Substitutions in a minibinder against a Halomarina DUF7344 protein

A phenylalanine sat at the heart of the binding site on the target, a DUF7344 domain-containing protein from Halomarina, with leucines and an aspartate nearby. A 70-residue minibinder faced it with two helices. All structures and effects described here came from computer prediction, and none was confirmed by experiment.

Target sequence: MTRPQPSAATVKSPTASHRAISLDDLFEVLSSEWRRRAVRALSTRSEATTAEEFVDTLHAEHGTTTDRSETRLAFHHNHLPRLAQYGIVEYDRETGLVGPGENLSEAASSLAAVAEDGSTPRVEH

Starting binder: SKVEEYLQDIKERLDFQIEFTSALIKRLKNPETSPEQRKEIIKLLEEVARSFLNFLERQLEKIKEELKKQ

Predicted complex (target, then binder):
């Protein structure tokens, strides 16, 4: 089987495979505290889980005042699709499974470079 | 309203970029930060500034467009 010849990928510079997410896009996706929490949590897990289970765990870990149902809706309709848009997570809305995407390591590394000093926590309202 | 949403997006982005910038400046002041890391941090700080300015321009255009629909 001859795979499509990747013309751009063949002549790309050494950083081309990890330039799928611009700094601008990283800031857009990571400006949400919930999305930052999701990236950190998923970077320590290697297996897909149900989105409901994943979100419930995050909700429990962060002691938020936001209702769990509202958090689930926000993740299903906003946070997970947005993370999936940039390949940070793999999110299958039909099966409800969420797992690491190919760009998770890049996103997590960007957070580690910044958030190791403990970015000021934001209270969810 | 859509305008209030765009303004809230600006605030949320600004708050995160302030934390991001502050953390990077702290790393520049750390004596353990290597010369290679310093170069990367300075380059990143320049990109952060450009990214924020471009974001603001986009948000202002969205707000102007929304106000014209009124």
């Amino acid at each position: 089987m001859t795979r499509p010849q990747p013309s751009a990928a063949t002549v790309k510079s050494p950083t081309a495979s990890h330039r799928a997410i611009s700094l601008d896009d990283l800031f857009e996706v990571l400006s949400s505290e919930w999305r930052r929490r999701a990236v950190r949590a998923l970077s320590t897990r290697s297996e897909a889980t149900t989105a409901e289970e994943f979100v419930d765990t995050l909700h429990a870990e962060h002691g938020t005042t936001t209702d769990r149902s509202e958090t689930r809706l926000a993740f299903h309709h906003n946070h997970l699709p947005r993370l999936a848009q940039y390949g940070i997570v793999e999110y299958d809305r039909e099966t409800g499974l969420v797992g690491p995407g190919e760009n998770l390591s890049e996103a997590a590394s960007s957070l580690a470079a910044v958030a190791e000093d403990g970015s000021t926590p934001r209270v969810e309202h | 309203s859509k305008v209030e949403e765009y303004l809230q997006d600006i605030k949320e982005r600004l708050d995160f970029q302030i934390e991001f910038t502050s953390a990077l400046i702290k790393r520049l002041k750390n004596p353990e930060t290597s010369p290679e890391q310093r170069k990367e941090i300075i380059k990143l700080l320049e990109e952060v500034a450009r990214s924020f300015l471009n974001f603001l321009e986009r948000q202002l255009e969205k707000i102007k467009e929304e106000l014209k629909k009124q």

At the start, binder helix 1 laid R13, F16, Q17 and F20 against that phenylalanine, target F27, and helix 2 added V48. Target D24 formed salt bridges with binder R13 and R58 and a hydrogen bond with binder S51. Every substitution below was made in the binder and compared with the parent sequence, meaning the best design up to that point.

1. E47K decreased predicted affinity. In helix 2, E47 had only grazed target L23, and the lysine variant could not be placed with confidence. So small a contact explained little, though the charge reversal may have mattered.

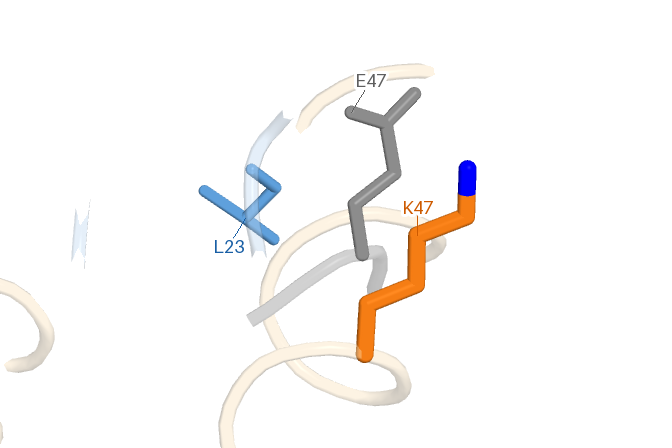
E47K near target L23, with the old side chain in gray, the new one in orange and target residues in blue. Here and below, any dashes link polar atoms that lie close in one sampled model; a bond that most other predictions lack is treated as absent in the text.

2. With S51D and R58K together, computed binding went down sharply. Both helix 2 positions had engaged target D24, and no reliable complex emerged without the original pair. An aspartate could repel D24, and lysine offers fewer hydrogen bonds than arginine, but the two effects were not separated.

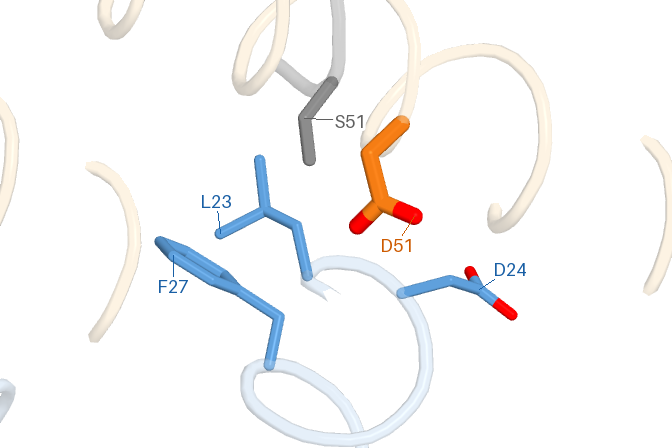
S51D beside target L23, D24 and F27.

3. R13Y caused a large decrease in predicted affinity. The helix 1 arginine had paired its charge with target D24 while lying against target F27. Tyrosine cannot form that salt bridge, which may be why the variant had no dependable pose.

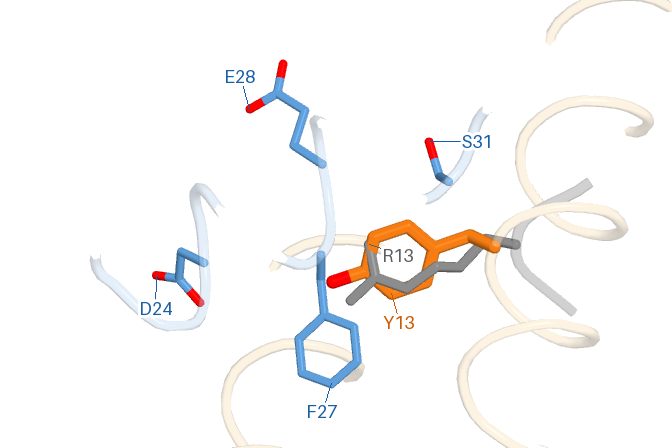
R13Y with target D24, F27, E28 and S31.

4. Computed binding fell steeply for Q17E with R58E, and the binder's placement became uncertain. Q17 had rested on target F27, and R58 had bridged to target D24. Turning that attraction into repulsion was a plausible cause, although a new charge beside the aromatic ring could also have hurt.

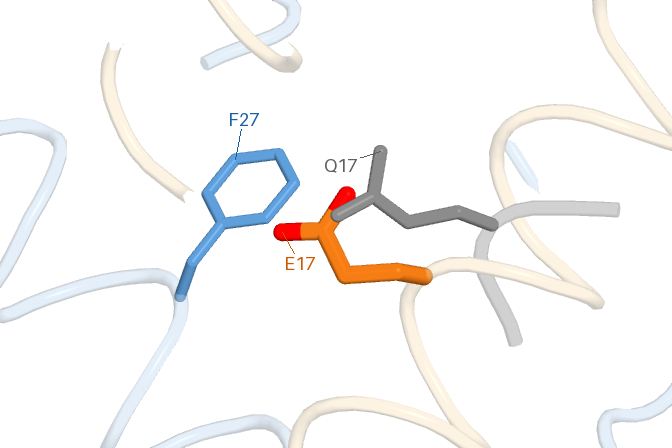
Q17E next to target F27.

5. The helix 1 pair F16L and R27M greatly decreased predicted affinity. Binder F16 had spread across target F27, L30, S31, R36 and L111, whereas binder R27 had no lasting contact. No trustworthy pose remained, so the loss of the broad ring was only the likelier explanation.

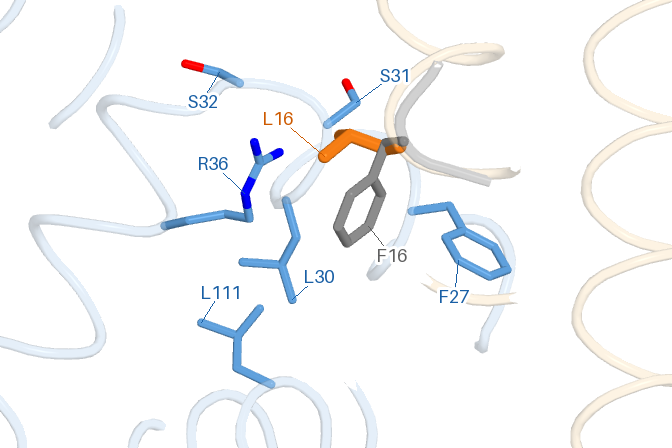
F16L, with the variant laid onto the earlier design's pose, among target F27, L30, S31, S32, R36 and L111.

6. E19N combined with L44F sent computed binding down. On helix 1, E19 had brushed target V114 and S119, and on helix 2, L44 had leaned on target L23. The variant gave no confident arrangement, leaving it unclear which substitution was responsible.

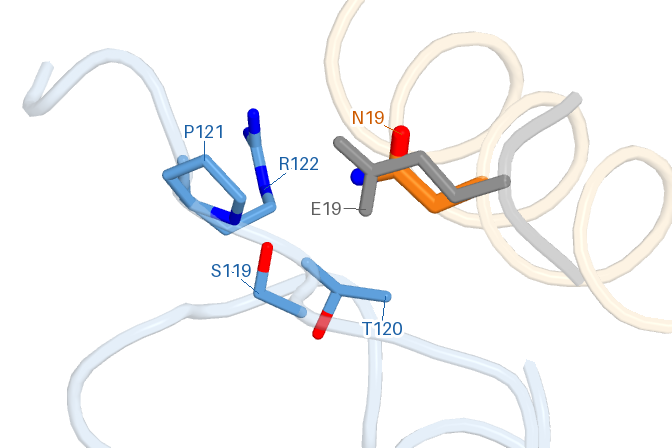
E19N near target S119, T120, P121 and R122.

7. E19M with R50E increased predicted affinity. Where the glutamate had scarcely reached target V114, methionine settled against it, and the binder shifted. Position 50, in helix 2, made no steady contact before or after. A flexible, nonpolar side chain suits a valine neighbor, but its contribution was not isolated. Both substitutions entered the parent sequence.

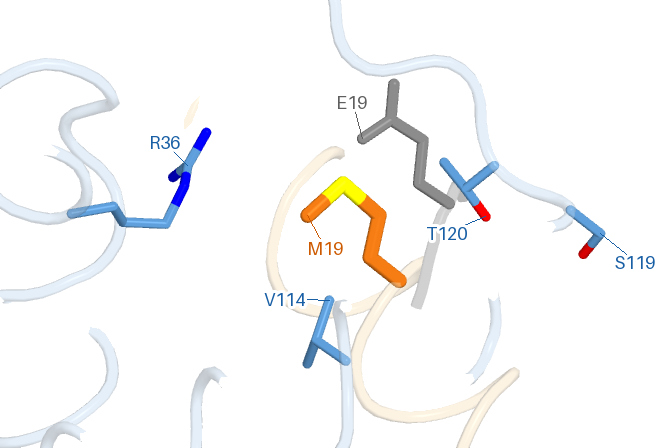
E19M with target R36, V114, S119 and T120.

8. Computed binding went down with F16I and K26E. Isoleucine kept target F27, L30 and S31 but no longer reached R36 or L111. Farther along helix 1, binder K26 had donated a hydrogen bond to the backbone of target D117, which glutamate did not replace. The pose moved, and either loss could have contributed.

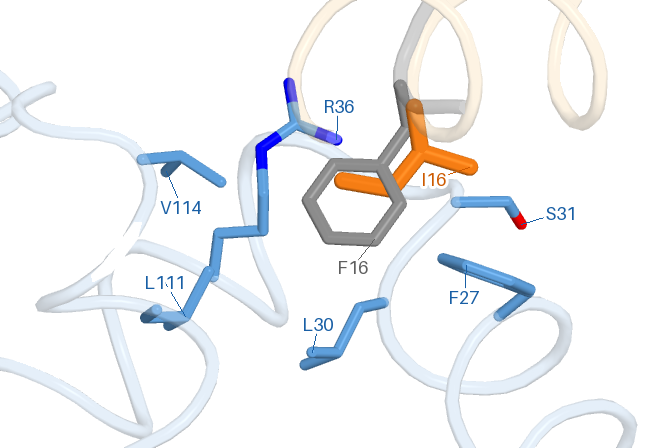
F16I among target F27, L30, S31, R36, L111 and V114.

9. For E12S with F16M, predicted affinity decreased greatly. Methionine, like isoleucine, lost target R36 and L111. Position 12 in helix 1 went from skimming target S31 and S32 to skimming S31 alone, and binder A23 gained packing on target V114. The recurring losses suggested that position 16 needed the ring's reach, though E12S may have shared the cost.

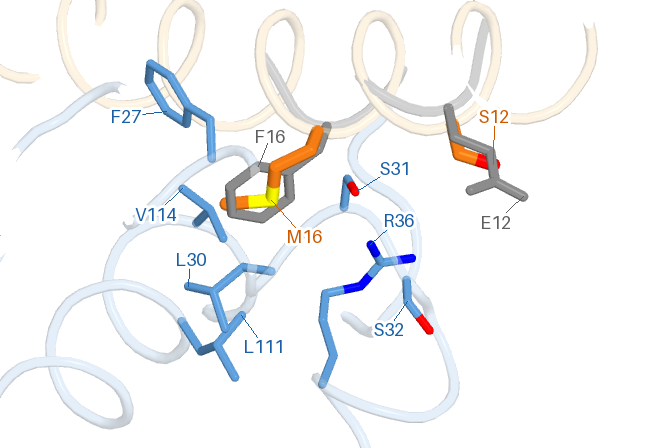
F16M and E12S with target F27, L30, S31, S32, R36, L111 and V114.

10. R13G drove computed binding far down. Glycine gave up the salt bridge to target D24 and kept only faint contact with target F27 and S31. As the binder shifted, its F16 left target L111 and its R58 left target D24. New packing of binder F20 and S51 on target L23, and binder F52 on target F27, did not compensate. The arginine apparently helped hold the whole binder in position, and glycine can also weaken a helix.

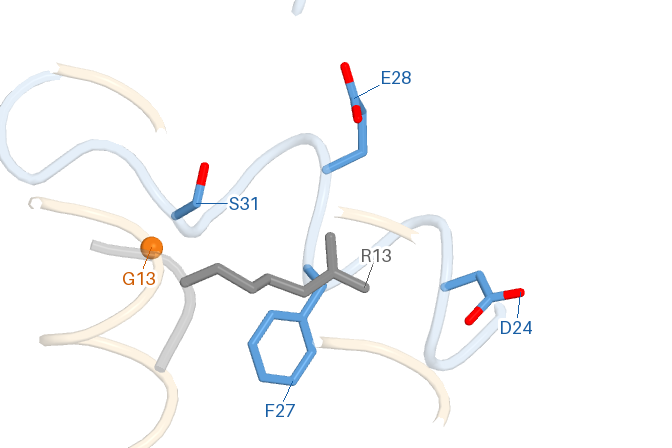
R13G with target D24, F27, E28 and S31.

11. Predicted affinity decreased when L44T and E47W were combined. Both helix 2 positions had lightly touched target L23. Threonine grazed target P6 and L23, while tryptophan packed against target R3, P4 and L23. The pose changed, however, and binder R58 lost its bridge to target D24. Contact with the target's N-terminal stretch seemed a poor exchange for that ion pair.

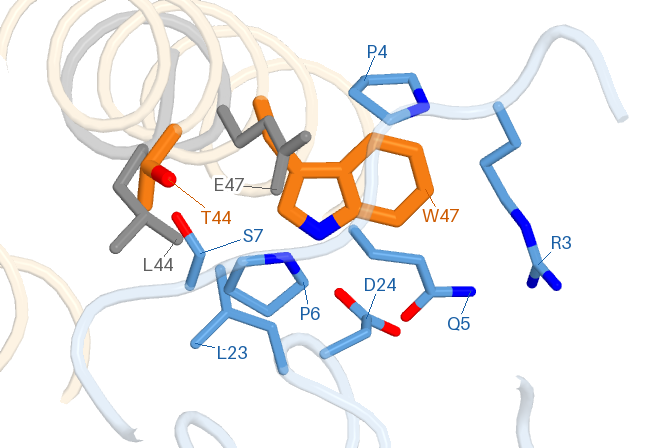
E47W and L44T with target R3, P4, Q5, P6, S7, L23 and D24.

12. A23L lowered computed binding. The helix 1 alanine had sat just within reach of target A113, V114 and D117, and leucine pressed on A113 and V114. The binder moved, separating its F16 from target L111 and its R58 from target D24. The extra bulk probably levered the interface apart elsewhere.

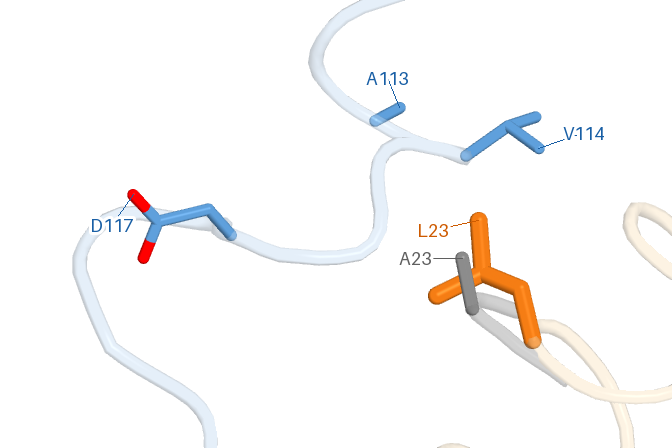
A23L beside target A113, V114 and D117.

13. R13K and Q17H together produced a steep decrease in predicted affinity. R13 had bridged to target D24 and packed on target F27 and S31, with Q17 also on F27. The variant could not be positioned reliably. Lysine retained the charge but not arginine's flat guanidinium group, which may have mattered, although the histidine could equally have been at fault.

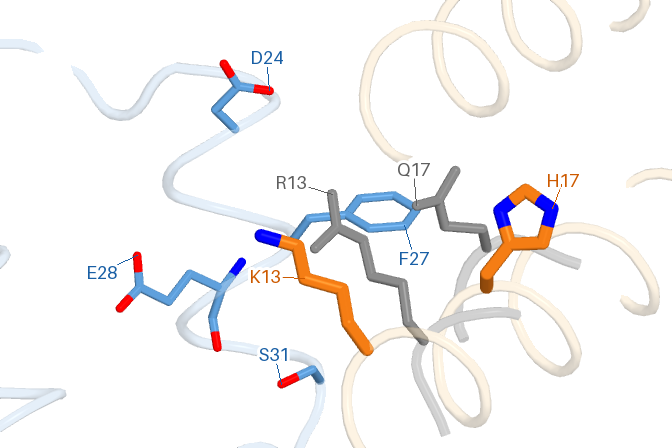
R13K and Q17H with target D24, F27, E28 and S31.

14. K43E raised computed binding. Neither side chain at this helix 2 position held a steady contact with the target, though the pose shifted. The contacts did not explain the gain, and an effect of overall charge was only a possibility. E43 was kept in the parent sequence.

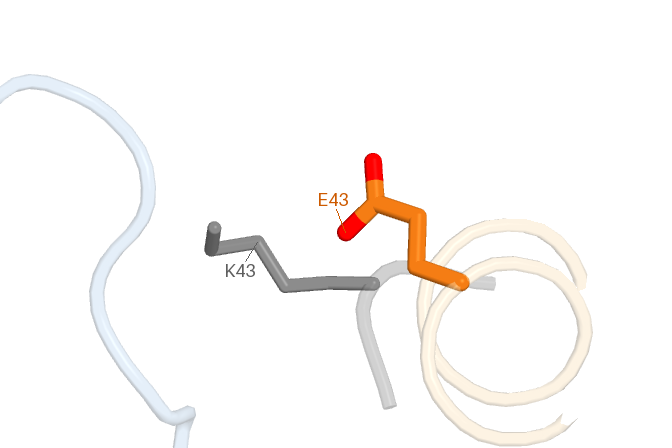
K43E, with no target residue close enough to be drawn.

15. With F16W, predicted affinity decreased sharply. Tryptophan retained target F27, L30, S31, R36 and L111 and added V114, so lost contacts were not the reason. Taken with the smaller replacements, this suggested that the patch matched the particular size and shape of phenylalanine.

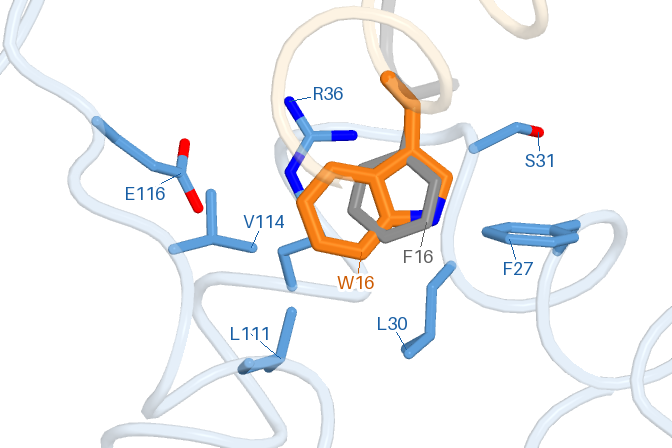
F16W among target F27, L30, S31, R36, L111, V114 and E116.

16. Computed binding went down a long way for K11R with E47R. Binder position 11, in helix 1, lost a marginal touch on target V123, and position 47 still only grazed target L23. These small changes did not account for the drop, although it echoed the earlier result with a positive charge at 47.

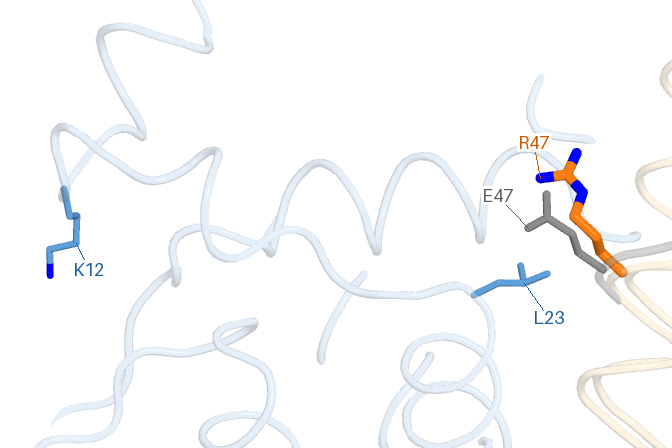
E47R near target K12 and L23.

17. S51V increased predicted affinity. Serine had hydrogen-bonded to target D24 and packed on target F27. Valine gave up the bond but nestled against target L23, D24 and F27, while binder E47 took over from binder L44 in packing on L23. Covering this largely nonpolar spot was apparently worth more than the hydrogen bond. V51 joined the parent sequence.

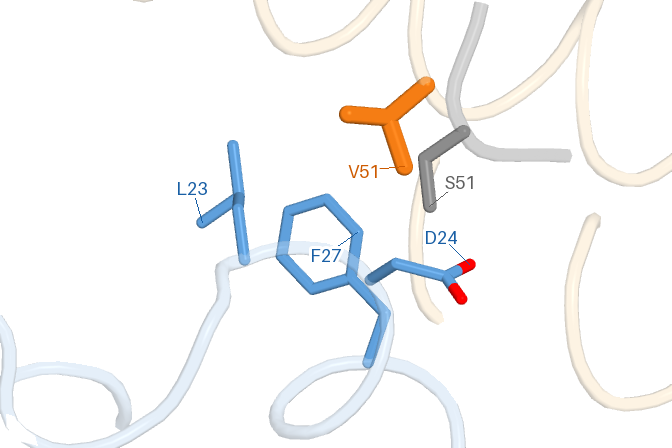
S51V against target L23, D24 and F27.

The best design overall carried E19M, K43E, R50E and S51V. Its predicted affinity was far above that of the starting binder, and its interface was modelled with confidence.

Final binder: SKVEEYLQDIKERLDFQIMFTSALIKRLKNPETSPEQRKEIIELLEEVAEVFLNFLERQLEKIKEELKKQ

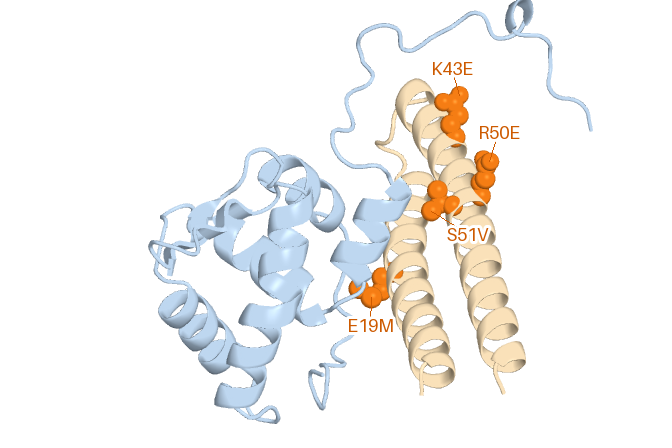
The final complex, with the target in pale blue, the binder in pale orange and the side chains that differ from the start as orange spheres.

The predictions favored a binder that surrounded target F27 with R13, F16, Q17, F20, V48 and V51, and held target D24 between two arginines, R13 and R58. Phenylalanine was the preferred side chain at binder position 16, reaching across to target R36 and L111. A compact nonpolar residue suited position 51, and a small one suited 23, beside target A113. Glutamate suited 47, where it finally formed a salt bridge with target R19. Methionine at 19, on target V114, and glutamate at 50 were favored as a pair, and glutamate at 43 helped without a steady contact.

The predictions argued against replacing R13 or F16, adding bulk at 23 or putting a positive charge at 47. Variants with acidic residues facing target D24 also fared badly, though always alongside a second substitution. Extra contacts at the rim did not improve computed binding when they came with the loss of the bridge from binder R58 to target D24.